# Minibinder substitutions against S-adenosylmethionine decarboxylase proenzyme

The target was S-adenosylmethionine decarboxylase proenzyme from Veillonellaceae.

Target sequence: MNNTLGKHLLIDFYNCRLVIAEPEELQPPIERAFEFIGETPEITSFFRTSEEMTCVALAGNTHICVHYYPVLSYAAVDLYSFSADFNLNRMMSIFKSGLKSDRIKATSVRRGDFGSIRDMRPKRKSKITTVRRMKNTGAKLKRTSTKMINILRHPKRPPNEK

Starting binder: VKVVPVELSGRFTYKSGPGAPSEEEVDRRFSAFVNEQEREHDEAIAEARAAEPDAIIDPVHRIEIDPVN

Structure prediction before any mutation:
């Protein structure tokens, strides 16, 4: 039984060596990400200030937003999808290559867990943390998020019901 | 409703400079590292859901990539 709707990826890319003049030039990694998951963007929007260039793209199952700060050589990438082919590894690789970054921090959060409806009353949070450390490197926690959304299509995945 | 956090963190480092592995080798090892971590995180989520079938599971997975040297 699957009580979750999708995966939310919050990725910070540091030391980005991509040189661009217009936010439209952020599209190649975004297009590769959609191609990998078998989707085509239905809405693509661009945004620009004196400090950042932003591209956001949305399909029925997925949205991807890139905030690129050229002076800081930094990009914040928000990705959300419930496509079966959507995974952290490939998204990190696609944008690492597209932004020419060599230092990355990523957070993956699963969204939309419903639990039992009869037990939806508010209660004090009890923290039980399961932390597993991989031998290759040490463990750490970090995060970042934000995005713009244009509303056009509804997801077709129903939640699990009991 | 009970909220059960399931957190996993990992850091992948690689050597840069003289004698460093190729970019392709780094990407291959990084990919293997991330896949292993995702597998372990999925297992921890499944264990938590089996133990608490009505809970809201709050899974968080964090990964860092750093060059060293």
């Amino acid at each position: 039984m699957n009580n979750t709707l999708g995966k939310h990826l919050l990725i910070d890319f540091y030391n980005c060596r991509l040189v661009i003049a217009e936010p439209e030039e952020l599209q190649p990694p975004i297009e590769r990400a959609f191609e990998f998951i078998g989707e085509t963007p239905e809405i693509t929007s661009f945004f620009r200030t004196s400090e950042e260039m932003t591209c956001v793209a949305l399909a029925g199952n997925t949205h991807i937003c890139v905030h690129y700060y050229p002076v800081l050589s930094y990009a914040a990438v928000d990705l959300y999808s419930f496509s079966a082919d959507f995974n952290l590894n490939r998204m990190m690789s696609i944008f690492k290559s597209g932004l020419k970054s060599d230092r990355i921090k990523a957070t993956s959060v699963r969204r939309g867990d419903f639990g039992s409806i009869r037990d939806m009353r508010p209660k004090r949070k009890s923290k039980i943390t399961t932390v597993r450390r991989m031998k290759n490197t040490g463990a750490k926690l970090k995060r970042t998020s934000t995005k713009m959304i244009n509303i056009l299509r509804h997801p077709k995945r129903p939640p699990n019901e009991k | 409703v009970k909220v059960v956090p399931v957190e996993l963190s990992g850091r992948f480092t690689y050597k840069s400079g003289p004698g460093a592995p190729s970019e392709e080798e780094v990407d291959r090892r990084f990919s293997a590292f991330v896949n292993e971590q995702e597998r372990e995180h999925d297992e921890a989520i499944a264990e938590a859901r089996a133990a608490e079938p009505d809970a809201i599971i709050d899974p968080v997975h964090r990964i860092e990539i750093d060059p060293v040297n």

Every structure and outcome here is a model's prediction, and none was measured in a lab.

## Step 1: Q to A at position 37

With Q to A at helix position 37, the binder was expected to bind less tightly. The model could no longer place it confidently. Q37 had made no steady contact with the target, so the contacts did not explain the loss. The starting design remained the template, the best design so far.

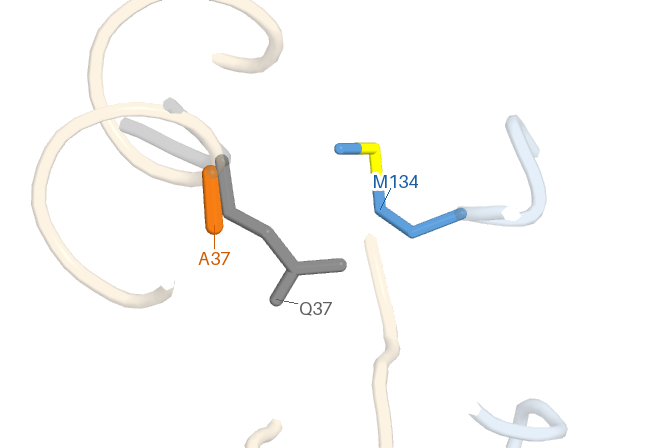
Q to A at position 37 near target M134, with the old side chain gray, the new one orange and target residues blue. Only one of the repeated predictions is pictured each time, with dashes for its possible hydrogen bonds; the discussion ignores those that don't recur across predictions.

## Step 2: I to M at position 65

With I to M at position 65, in the binder's second strand, predicted binding went up sharply. I65 had rested against target M92 and I104. M65 kept the I104 packing and backbone hydrogen bond but lay against target K96 in place of M92.

The pose shifted: binder V34 met target M92, V60 met target V109, and S31 gained a backbone hydrogen bond to target N89, while I57 lost its bond to target D113. The longer, unbranched methionine may have let both helix and strand settle better. This became the template.

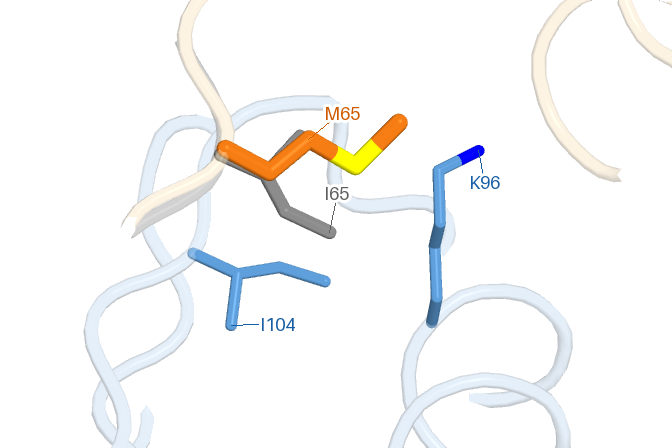
I to M at position 65, with target K96 and I104.

## Step 3: N to D at position 35, H to L at position 61

The short version for N to D at position 35 with H to L at position 61: likely better binding. The pose moved, but helix residue D35 still hydrogen-bonded to target N89, and strand residue L61 kept its backbone bond to target S108. Leucine may have suited the space near target L88, though neither substitution could be credited alone. Both entered the template.

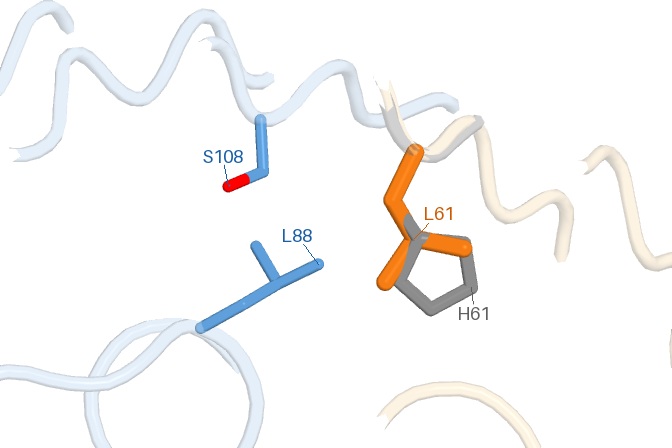
H to L at position 61, with target L88 and S108.

## Step 4: T to K at position 13, Y to L at position 14

With T to K at position 13 and Y to L at position 14, both in the first strand, binding was predicted to be greatly reduced. Position 13 had no steady target contact either way. Y14 had hydrogen-bonded to the backbone of target D102, which leucine's side chain could not do. The shifted binder also lost the salt bridge from its E23 to target K96, and its V34 traded target M92 for L88. These losses plausibly contributed, and the pair was dropped.

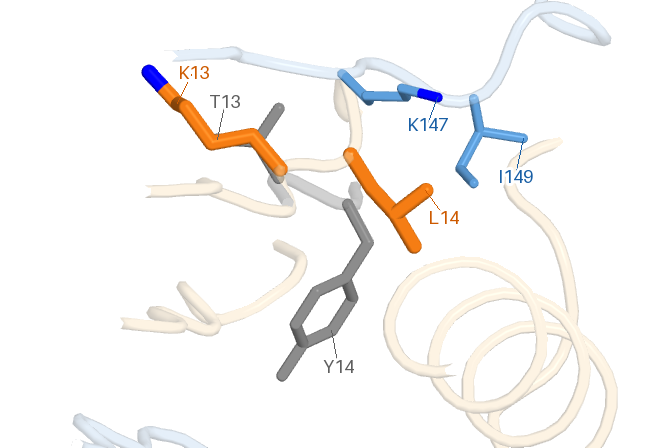
T to K at position 13 and Y to L at position 14, with target K147 and I149.

## Step 5: E to W at position 7, D to Y at position 35

When E to W at position 7 and D to Y at position 35 were introduced into the template, predicted binding declined. In the first strand, E7 had only brushed target M148 and I149, and W7 found no steady partner. Bulky Y35 merely grazed target N89, where D35 had formed a hydrogen bond. Binder S31 lost its backbone bond to N89, and E23 its bridge to target K96. New contacts with target L88 and I104 apparently did not compensate, so the template stood.

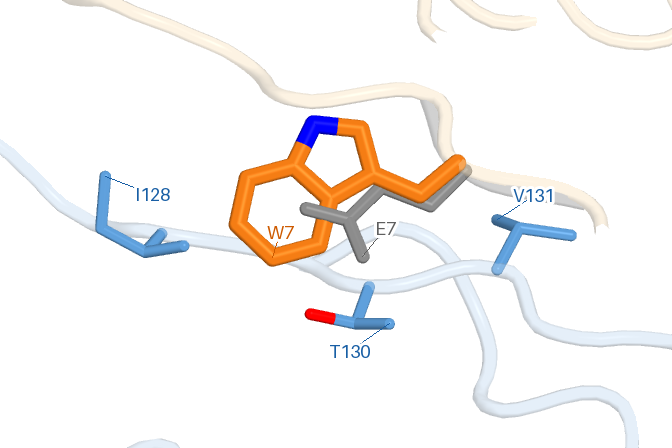
E to W at position 7, with target I128, T130 and V131.

## Step 6: E to A at position 23, I to K at position 63

Carrying E to A at position 23 and I to K at position 63, the binder was predicted to attach far less firmly. No reliable pose emerged. Alanine removed the helix charge that had paired with target K96, while lysine put a charge where the strand had packed against hydrophobic target M92. Either could have been responsible, and neither was kept.

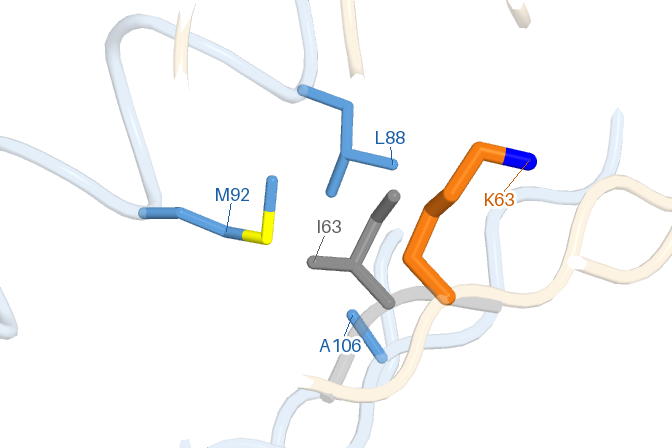
I to K at position 63, with target L88, M92 and A106.

## Step 7: E to D at position 47, I to W at position 63

With E to D at position 47 and I to W at position 63, the binder was expected to bind less tightly. Helix position 47 gained only a faint touch on target T129. W63 kept the contacts with target M92 and A106 and also reached target L9, L88 and S108. The pose shifted, however, and binder E23 lost target K96, although E38 gained a salt bridge to target K7. The large ring may have displaced the binder despite its wider contact. The template stayed unchanged.

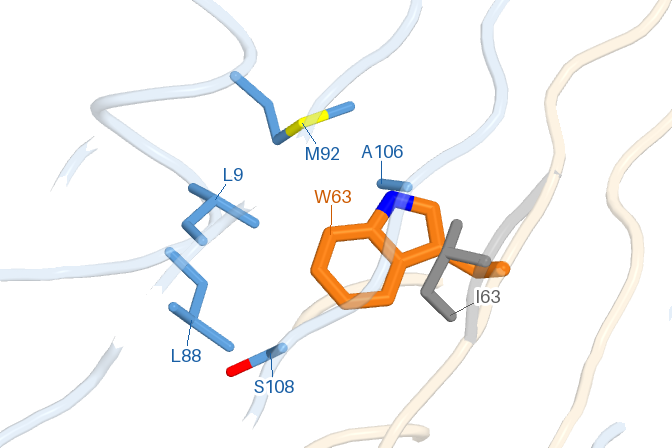
I to W at position 63, with target L9, L88, M92, A106 and S108.

## Step 8: I to G at position 45, L to A at position 61

With I to G at position 45 and L to A at position 61, predicted binding went down. Glycine, which tends to loosen helices, gave up the packing of I45 against target R110. A61 retained the backbone bond to target S108, but nearby binder I63 lost target M92. Removing hydrophobic bulk probably left the interface less well filled. Both were discarded.

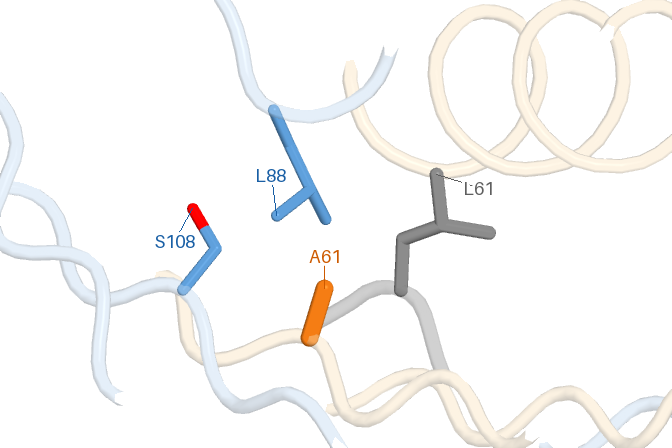
L to A at position 61, with target L88 and S108.

## Step 9: I to K at position 56, L to N at position 61

The short version for I to K at position 56 with L to N at position 61: likely worse binding. I56 had packed against target F114, whereas K56 only skimmed target D113. N61 preserved the backbone bond to target S108, but binder E23 lost its bridge to target K96. Polar side chains may have suited these strand positions less well, and the template was retained.

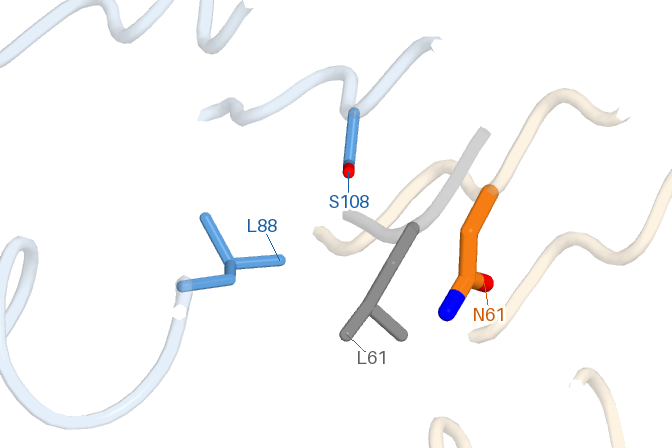
L to N at position 61, with target L88 and S108.

## Step 10: E to W at position 36, A to G at position 51

With E to W at position 36 and A to G at position 51, binding was presumably maintained. The pose shifted, but neither helix position steadily touched the target before or after, which may explain the tolerance. The pair was not carried forward.

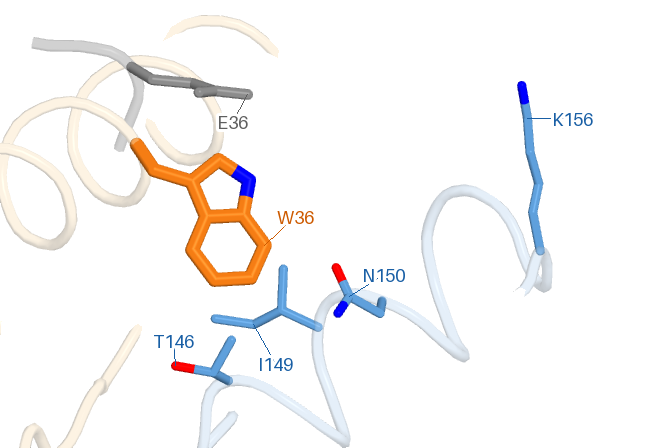
E to W at position 36, with target T146, I149, N150 and K156.

## Step 11: V to Q at position 1, T to V at position 13

When V to Q at position 1 and T to V at position 13 were introduced, predicted binding improved. The binder's first residue moved from grazing target D119 to grazing F114 and G115, and its R49 newly packed against target N3. V13 made no steady target contact. Valine may have supported the first strand, but the contacts offered little explanation. This variant became the template.

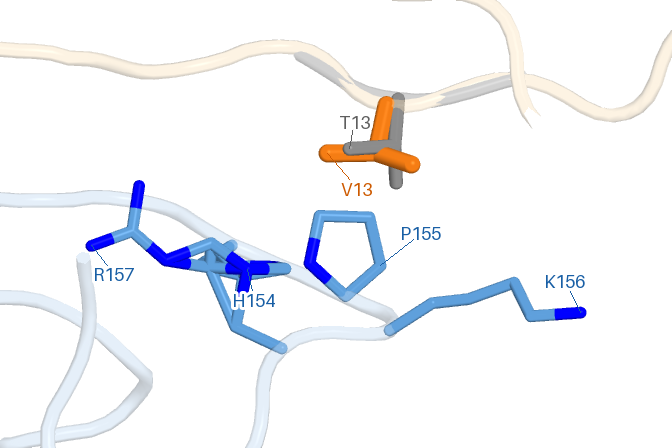
T to V at position 13, with target H154, P155, K156 and R157.

## Step 12: R to P at position 62

Carrying R to P at position 62, the binder was expected to attach much less firmly. R62 had packed on target T107, while P62 made only glancing contact with target A106 and T107. Neighboring I63 slid from target M92 to L88. Proline lacks a backbone NH and restricts the chain, so it probably distorted the strand that paired with the target. R62 stayed.

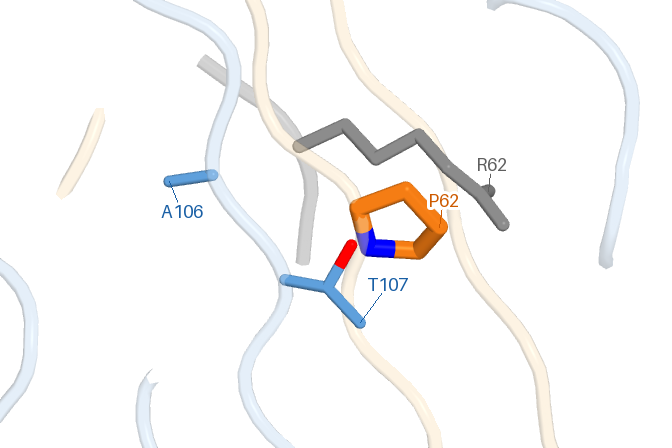
R to P at position 62, with target A106 and T107.

## Step 13: D to E at position 66

With D to E at position 66, the binder was expected to bind about as tightly. The longer acid reduced the salt bridge with target R103 to a light touch, while binder L8 gained packing on target I149. The bridge was perhaps dispensable, or its loss was offset. The template kept D66.

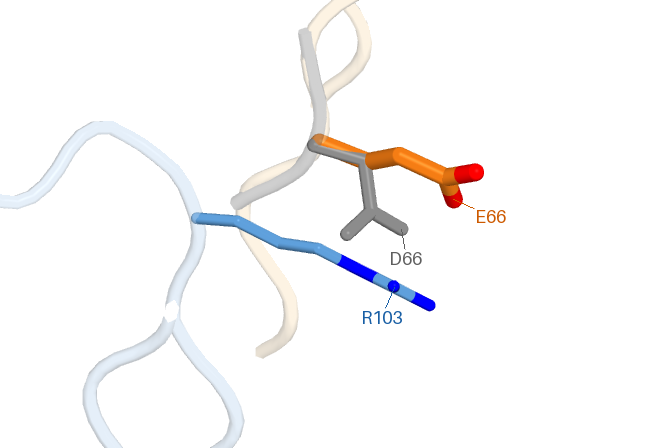
D to E at position 66, with target R103.

## Step 14: R to M at position 49, V to R at position 68

With R to M at position 49 and V to R at position 68, predicted binding fell. Helix residue R49 had packed on target N3 and formed a salt bridge with target D113. Uncharged M49 lay against target M1 instead. Position 68 had no steady target contact in either form, making the lost bridge the likelier cause. Neither was adopted.

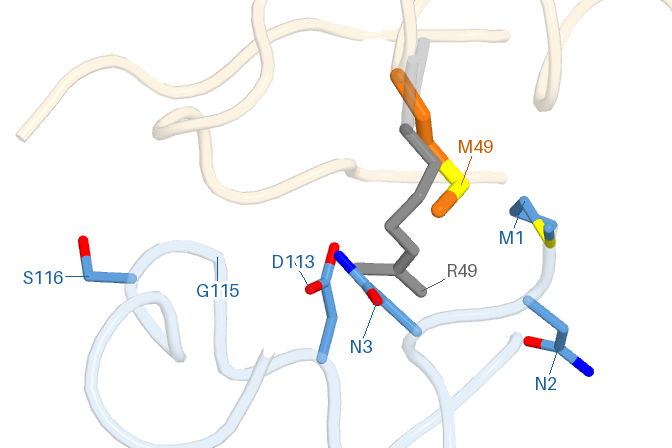
R to M at position 49, with target M1, N2, N3, D113, G115 and S116.

## Step 15: E to S at position 36, P to Y at position 53

The short version for E to S at position 36 with P to Y at position 53: likely much worse binding. The model found no dependable pose. E36 had lacked steady target contact, and P53 had only brushed target S116, so the contacts explained little. Proline may have shaped the loop leading into the second strand, but its effect was not isolated. The template stood.

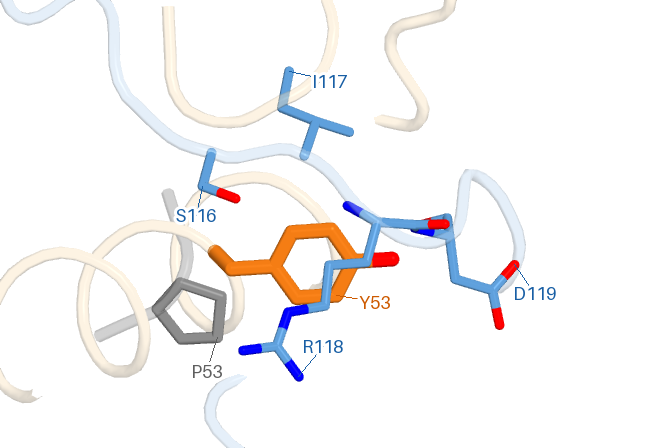
P to Y at position 53, with target S116, I117, R118 and D119.

## Step 16: E to R at position 52

With E to R at loop position 52, binding was presumably about the same. E52 had no steady partner, whereas R52 hydrogen-bonded to target T146, and binder R29 met target P158. These peripheral contacts seemed to add little, and E52 was kept.

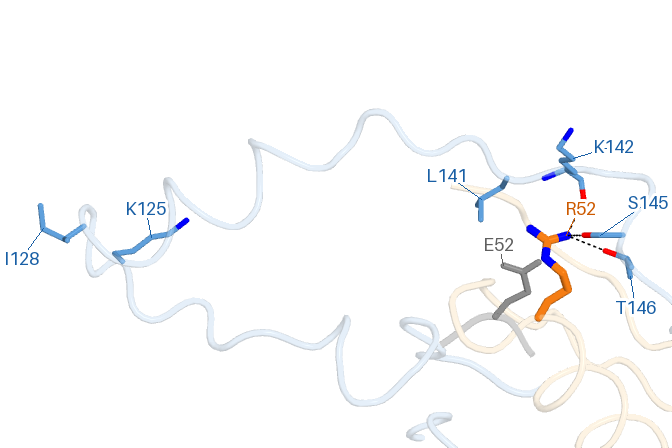
E to R at position 52, with target K125, I128, L141, K142, S145 and T146.

## The final design

The best design came from step 11 and carried Q1, V13, D35, L61 and M65. It was predicted to bind far better than the start, with a confidently modelled interface.

Final binder: QKVVPVELSGRFVYKSGPGAPSEEEVDRRFSAFVDEQEREHDEAIAEARAAEPDAIIDPVLRIEMDPVN

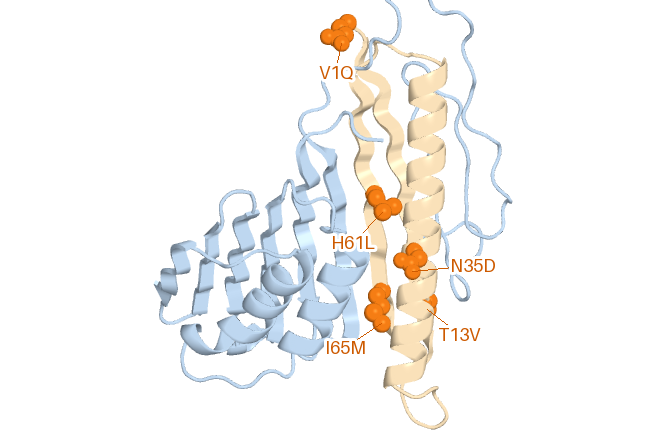
The final complex, with the target pale blue, the binder pale orange and side chains that differ from the start as orange spheres.

## What the predictions favored

The predictions favored an intact binder strand, with positions 59, 61, 63 and 65 pairing through the backbone with target R110, S108, A106 and I104. Moderately sized hydrophobic side chains suited it: leucine at 61, isoleucine at 63 and, most clearly, methionine at 65. Binder F30 and V34 covered target M92, I45 lay against target R110, and I56 met the target loop around D113.

Polar residues surrounded this core. Binder S31 and D35 hydrogen-bonded to target N89, and Y14 to the backbone of target D102. The acids at 23 and 27 paired with target K96, D42 with target R110, and R49 with target D113. Many of these were never varied, and the rest only in pairs.

The clearest substitutions to avoid were proline at 62 and alanine at 37. Paired substitutions also argued against lysine or tryptophan at 63, small or polar residues at 61, lysine at 56, tyrosine at 35, and removing Y14, E23, I45, R49 or P53. Extra contacts alone did not guarantee better predicted binding.